Side chains at the interface of a minibinder and an ArsR family regulator

The surface covered by this 94-residue helical minibinder has two parts: a helical patch of small polar and hydrophobic side chains with one lysine, and a stretch of strands and loop where arginines and another lysine lie near an isoleucine. It belongs to the target, a DNA-binding transcriptional regulator of the ArsR family from Pseudomonadota.

Target sequence: MSFDAQRSLTGRQVDEAAGMFSALADPQRLRLLILLAGREASVTELAEAQGEKLSTVSVRLKVLHAARLVGRRREGKSILYHLADDHVLALVASAVEHACENH

Starting binder sequence: STFNVIKSDLRTAIRLLKKDGSKTAKKVLKIIKKIFKAFIKADKSGSKKKKRKAEKKLYKALDKILDKFKGIEEVDDDAIDTLLLLKELAKEQQ

Co-folded model of the target and the binder:
Amino acid sequence: MSFDAQRSLTGRQVDEAAGMFSALADPQRLRLLILLAGREASVTELAEAQGEKLSTVSVRLKVLHAARLVGRRREGKSILYHLADDHVLALVASAVEHACENH
Amino acid sequence: STFNVIKSDLRTAIRLLKKDGSKTAKKVLKIIKKIFKAFIKADKSGSKKKKRKAEKKLYKALDKILDKFKGIEEVDDDAIDTLLLLKELAKEQQ
């Protein structure tokens, strides 16, 4: 998908895009997105992976979910979190790839 | 704290269950509202014992609701997801 710099954006659309970046501006929230880029996971699995309390991770997931960066689906008696869509995957992948570039 | 996160998520669950309005959602709402009142009382008391008691009551109620209530599948997905998260948070406090 090519970025169109000539595209007319509403103030609401700019605010939504800015909100996505604001939600990403925390290393711990970004690490959750990176984990979810690899696979779906429950809040328990994510808390274990981060070495954090479930309540701490659930608050981070609420921020990401409110920013539309993650979705969730019911699987039996569990909730599995996932990246919201391929645009979020591309955003995370691009940021990580750029950070890993050699100077 | 976990107690405060659960209290906040109980408020969210109440809002979503009211919005759903189904027969099952109304039954669940009644139970959740009673437990939320127990959380408010425990919070005002400052008693860790009362807070843990409220969390245990919540866990047992959610376990029963999510496993055994007929028609739970009809309840809105956002409400169910909130109840599932609440169950996991309450479980951690056991």
């Amino acid at each position: 998908m090519s970025f169109d710099a000539q595209r007319s954006l509403t103030g609401r659309q700019v605010d939504e895009a800015a909100g996505m970046f604001s939600a990403l501006a925390d290393p711990q929230r970004l690490r959750l997105l990176i984990l979810l880029a690899g696979r779906e996971a429950s809040v328990t699995e994510l808390a274990e992976a981060q070495g954090e309390k479930l309540s701490t991770v659930s608050v981070r997931l609420k921020v990401l979910h409110a920013a539309r960066l993650v979705g969730r689906r019911r699987e039996g008696k569990s909730i599995l979190y996932h990246l919201a869509d391929d645009h979020v995957l591309a955003l995370v992948a691009s940021a990580v790839e750029h950070a890993c570039e050699n100077h | 704290s976990t107690f405060n996160v659960i209290k906040s998520d109980l408020r969210t669950a109440i809002r979503l269950l009211k919005k759903d309005g189904s027969k099952t959602a109304k039954k669940v709402l009644k139970i959740i509202k009673k437990i939320f009142k127990a959380f408010i009382k425990a919070d005002k008391s400052g008693s860790k014992k009362k807070k843990r008691k409220a969390e245990k009551k919540l866990y047992k109620a959610l376990d029963k609701i999510l496993d055994k209530f007929k028609g739970i599948e009809e309840v809105d997905d956002d409400a169910i997801d909130t109840l599932l998260l609440l169950k996991e948070l309450a479980k951690e406090q056991q």

Every structure and change in binding described here is computed, and none is measured. Each mutant is compared with the parent sequence, meaning the best binder up to that point.

The first mutant changes Asp9 to Tyr, Glu73 to Asp and Thr82 to Val. Only Asp9, in helix 1, has a steady partner, forming a salt bridge with target Lys62. Predicted binding is far weaker, and the binder cannot be placed reliably. Losing the charge pair may contribute.

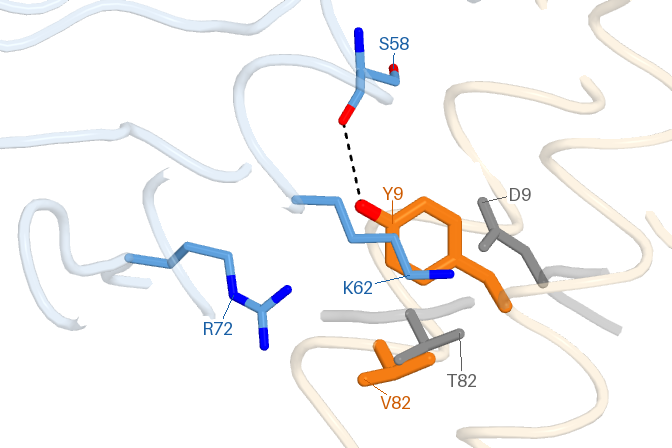
Asp9 to Tyr and Thr82 to Val, with old side chains in gray, new ones in orange, and target Ser58, Lys62 and Arg72 in blue. The close-ups each come from a single predicted structure, whose polar contacts are dashed; a bond that most other predictions lack is treated as absent in the text.

Asp43 to Glu in helix 2 and Lys87 to Phe in helix 4 replace residues with no lasting target contact. This mutant scores above the parent sequence and replaces it. Glu43 stays off the interface, while Phe87 rests against target Lys77, which also gains contacts with binder Asp63, Leu66 and Asp67. Exchanging a positive charge for a ring probably lets that lysine settle in.

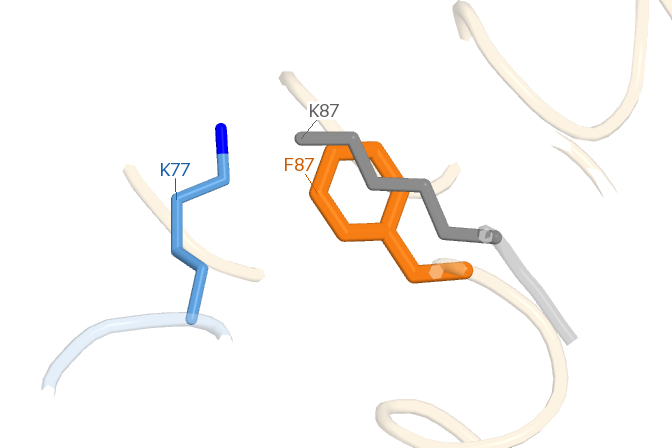
Lys87 to Phe, with target Lys77.

Next come Glu88 to Ile and Glu92 to Met, both in helix 4. Glu88 hydrogen-bonds to target Thr44, and Glu92 lies against target Leu54. The pair is predicted to be very damaging, and no dependable complex emerges. Neither replacement can hydrogen-bond as glutamate does, and losing two acids may hurt against a basic surface.

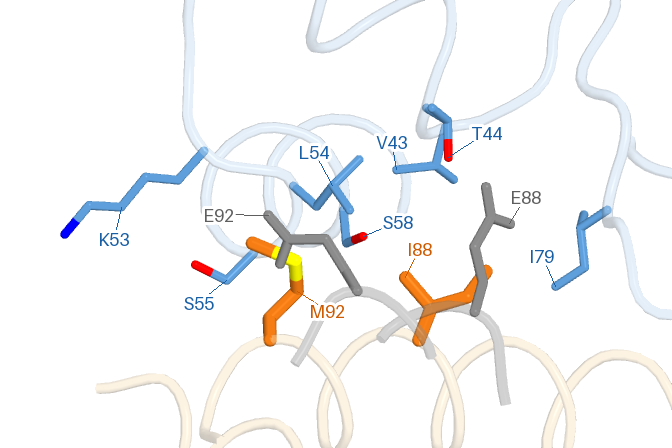
Glu88 to Ile and Glu92 to Met, with target residues including Thr44, Lys53 and Leu54.

Asp77 to Tyr alters a helix 4 residue salt-bridged to target Arg74, and Glu92 to Trp alters the contact with target Leu54. Together they score far below the parent sequence. The binding geometry is uncertain, so lost charge and added bulk are only possible causes.

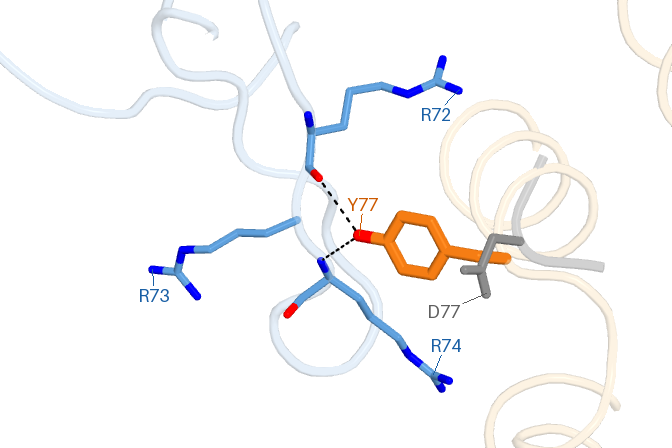
Asp77 to Tyr, with target Arg72, Arg73 and Arg74.

Leu84 to Phe and Leu89 to Trp enlarge two helix 4 side chains. The first sits among target Arg74, Lys77 and Ile79, the second against target Leu54 and Ser55. The mutant is predicted to bind much more weakly. It has no trustworthy bound structure, perhaps because one or both rings fit poorly.

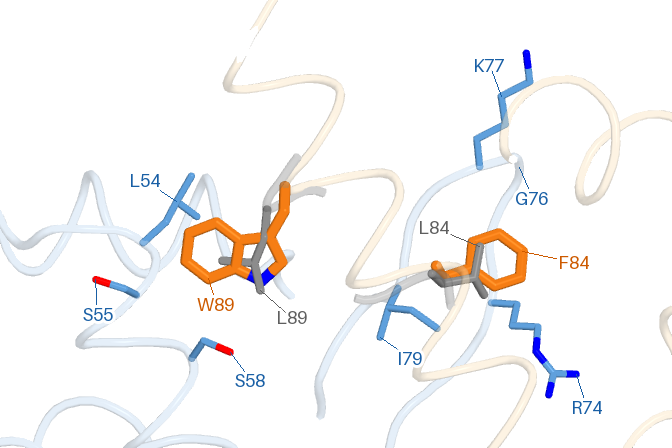
Leu84 to Phe and Leu89 to Trp, with target residues including Leu54, Ser55, Lys77 and Ile79.

Thr2 to His in helix 1 is paired with Ile80 to Gln in helix 4. Thr2 hydrogen-bonds to target Ser55, and Ile80 leans on target Arg74. Predicted binding is stronger, so both are carried forward. His2 touches Ser55 without the hydrogen bond, while Gln80 adds one to Arg74. An amide suits arginine's donor groups, though its effect is not isolated here.

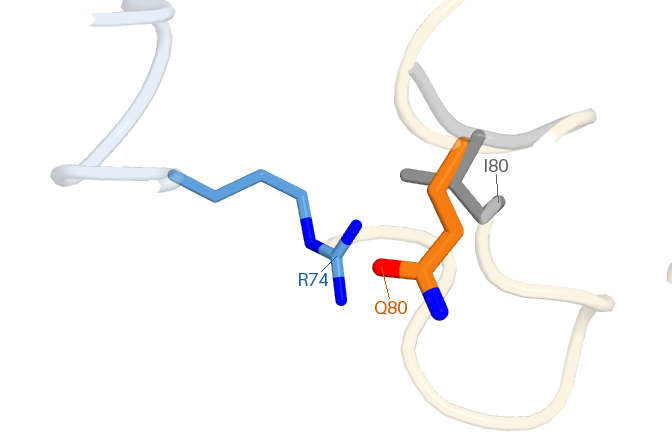
Ile80 to Gln, with target Arg74.

Another mutant combines His2 to Thr, beside target Ser55, with Ile72 to Val, in a loop and without a steady partner, and Asp81 to Phe in helix 4. Asp81 touches target Ile79 and forms salt bridges with target Arg72 and Arg74. The set is predicted to be advantageous and becomes the parent sequence. Phe81 spreads across target Arg72, Arg73, Arg74 and Ile79, and Thr2 regains its hydrogen bond. Target Arg74 brushes Val72 and gains a backbone hydrogen bond with binder Gly71, but loses binder Asp77. Broad nonpolar contact may be worth more here than exposed salt bridges.

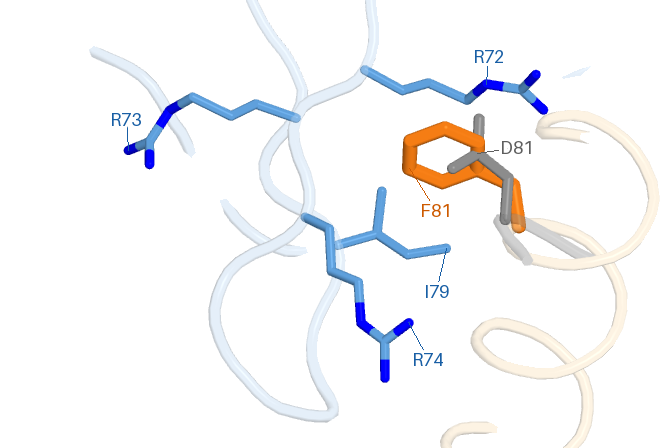
Asp81 to Phe, with target Arg72, Arg73, Arg74 and Ile79.

Leu84 to Gln and Phe87 to Glu make two neighbors of target Lys77 polar. The result scores far below the parent sequence. Gln84 keeps target Arg74 and Ile79 but loses Lys77, which Glu87 only grazes. That lysine seems to favor nonpolar company on this side, even over an opposite charge.

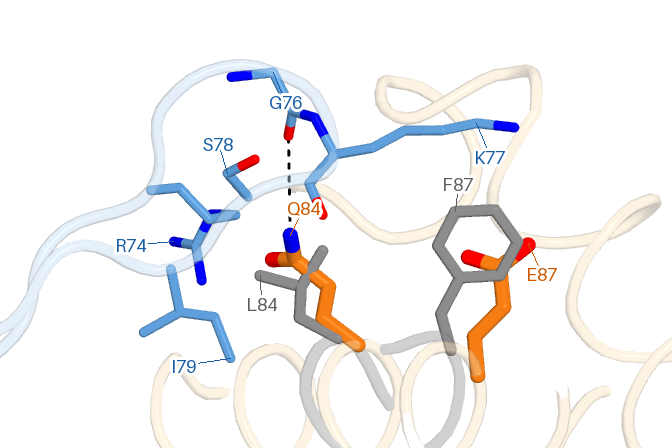
Leu84 to Gln and Phe87 to Glu, with target residues including Arg74, Lys77 and Ile79.

Gly71 to Leu, Phe81 to Asp and Phe87 to Arg change the loop residue bonded to target Arg74, the ring over the target's strands and the ring beside its Lys77. Predicted binding is weaker. Asp81 recovers its salt bridges, but Leu71 loses the backbone bond, and Arg87 brings a positive charge near Lys77, probably repelling it.

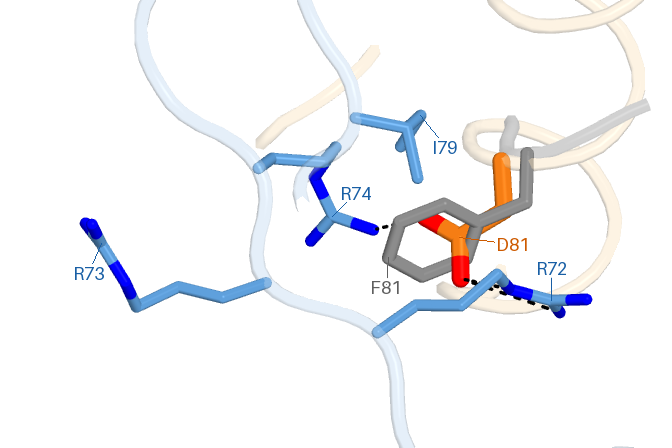
Phe81 to Asp, with target Arg72, Arg73, Arg74 and Ile79.

Gly71 to Leu appears again with Phe81 to Gln and Leu84 to Ser; all three original residues contact target Arg74. This combination is predicted to be highly damaging. Gln81 hydrogen-bonds to target Arg72, but Leu71 and Ser84 hardly reach the target. The new polar bonds apparently cannot replace the lost packing.

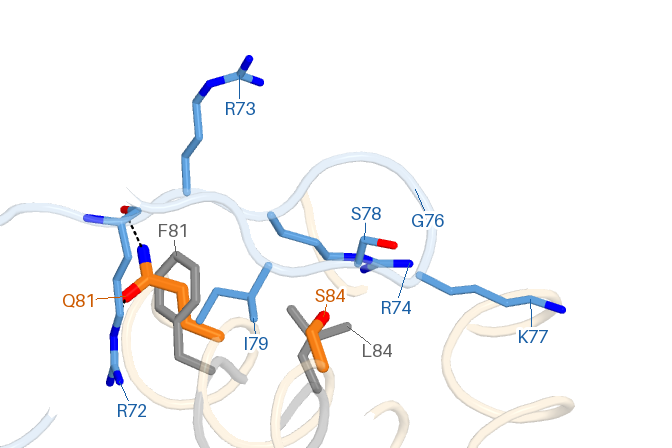
Phe81 to Gln and Leu84 to Ser, with target residues including Arg72, Arg74, Lys77 and Ile79.

Leu66 to Trp in helix 3, Val72 to Glu in the loop and Leu85 to Trp in helix 4 replace residues beside target Lys77, Arg74 and Ser58, respectively. The mutant is predicted to bind far more weakly. Both tryptophans reach additional target residues, yet binder Asp63 and Gly71 lose their backbone hydrogen bonds. The extra bulk may disturb the surrounding fit.

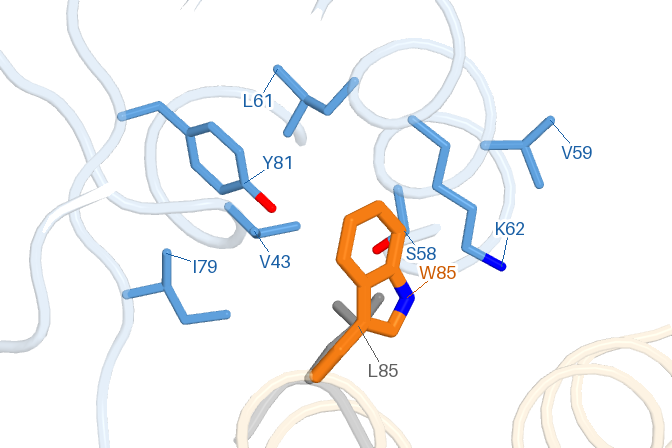
Leu85 to Trp, with target residues including Ser58, Lys62 and Ile79.

Asp63 to Trp removes a helix 3 acid bonded to target Lys77, while Leu84 to Phe enlarges the residue among target Arg74, Lys77 and Ile79. Predicted binding is much weaker. The binder shifts, leaving Trp63 against Lys77 without polar bonds and Phe84 against target Arg72 and Ile79. Either substitution could drive the movement.

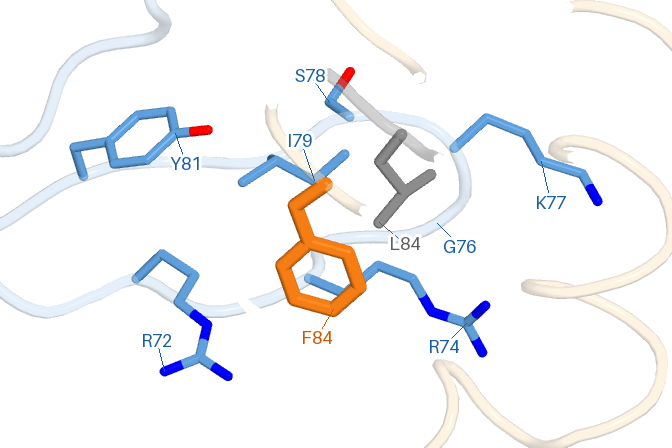
Leu84 to Phe, with target residues including Arg72, Arg74, Lys77 and Ile79.

Asp9 to Tyr and Phe87 to Ala change the partners of target Lys62 and Lys77, respectively. The mutant scores below the parent sequence. Tyr9 trades the salt bridge for hydrogen bonds to target Ser58. Ala87 seems too short to support Lys77, which also loses binder Asp63 and Leu66.

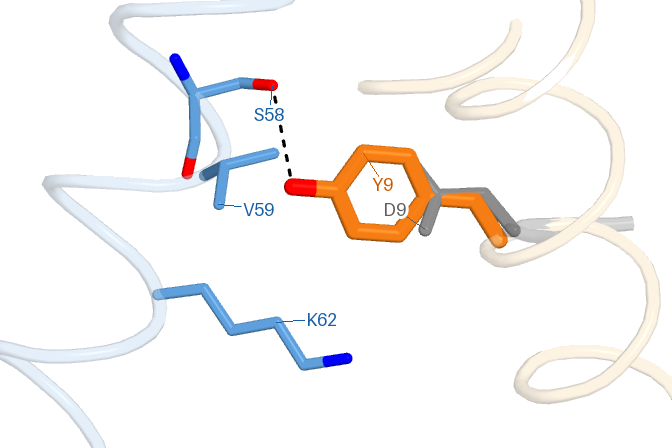
Asp9 to Tyr, with target Ser58, Val59 and Lys62.

Thr2 to Tyr and Phe81 to Arg replace the residue hydrogen-bonded to target Ser55 and the ring covering the target's arginines. They are predicted to be strongly damaging. Tyr2 touches target Leu54 and Ser55 without that bond. Arg81 bonds to the backbone of target Arg72 but loses Arg73 and Arg74, plausibly through charge repulsion.

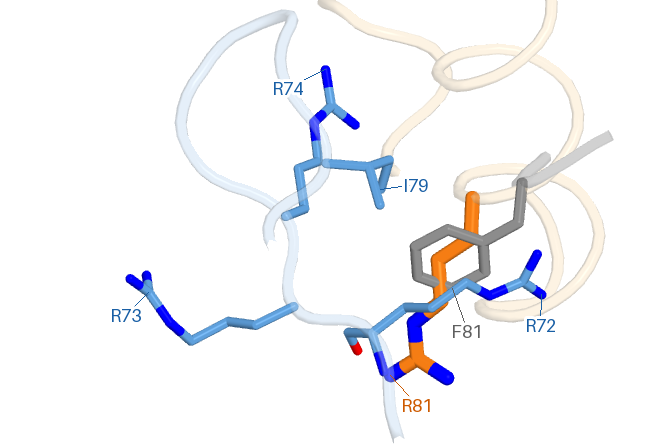
Phe81 to Arg, with target Arg72, Arg73, Arg74 and Ile79.

Phe81 to Asn shrinks the same ring position, while Leu89 to Phe enlarges the residue against target Leu54 and Ser55. This mutant scores far below the parent sequence. Asn81 contacts only target Arg74 and Ile79, and Phe89 exchanges target Ser55 for Ser58. Binder Thr2 and Val5 also lose contacts, suggesting that both parts of the interface suffer.

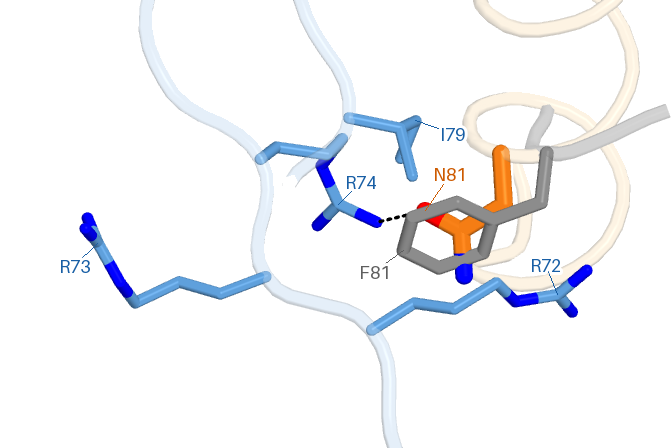
Phe81 to Asn, with target Arg72, Arg73, Arg74 and Ile79.

Glu73 to Asp shortens a loop residue that skims target Arg74, and Phe87 to Lys replaces the ring against target Lys77. Predicted binding is weaker. Asp73 behaves much as Glu73 does, whereas Lys87 puts like charges together, and Lys77 loses binder Asp63 and Leu66. Position 87 is therefore the likelier cause.

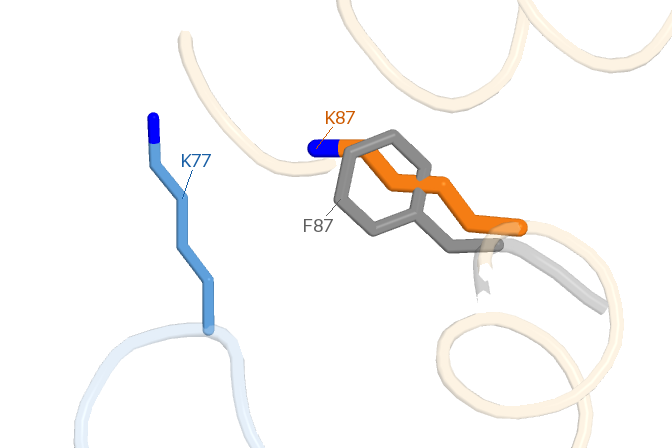
Phe87 to Lys, with target Lys77.

The best design of the series carries Asp43 to Glu, Ile72 to Val, Ile80 to Gln, Asp81 to Phe and Lys87 to Phe. It is predicted to bind far more tightly than the starting binder, with a confidently modelled interface.

Its sequence: STFNVIKSDLRTAIRLLKKDGSKTAKKVLKIIKKIFKAFIKAEKSGSKKKKRKAEKKLYKALDKILDKFKGVEEVDDDAQFTLLLLFELAKEQQ

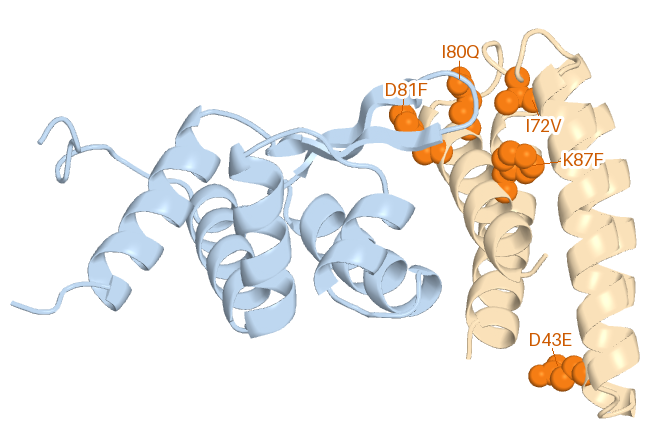
The whole final complex, with the target in pale blue, the binder in pale orange and side chains that differ from the start as orange spheres.

Although this target surface is basic, the predictions favor a nonpolar center on binder helix 4: Phe81 across the target's arginines and Ile79, Leu84 beside it, and Phe87 against target Lys77. Around that center they favor acids, with binder Asp9 meeting target Lys62, Asp63 and Asp67 meeting target Lys77, and Asp78 meeting target Arg72. Binder Gly71 and Gln80 supply hydrogen bonds to target Arg74, while the modestly sized Thr2, Val5, Leu85 and Leu89 join Glu92 over the helical patch.

The predictions disfavor polar or charged residues at binder position 81, charged or very small ones at 87, polar or larger ones at 84, large rings at 85 and 89, and hydrophobic replacements for the surrounding acids. Because every mutant combines substitutions, these preferences are inferences, best supported at 81, 84 and 87, where several variants point the same way.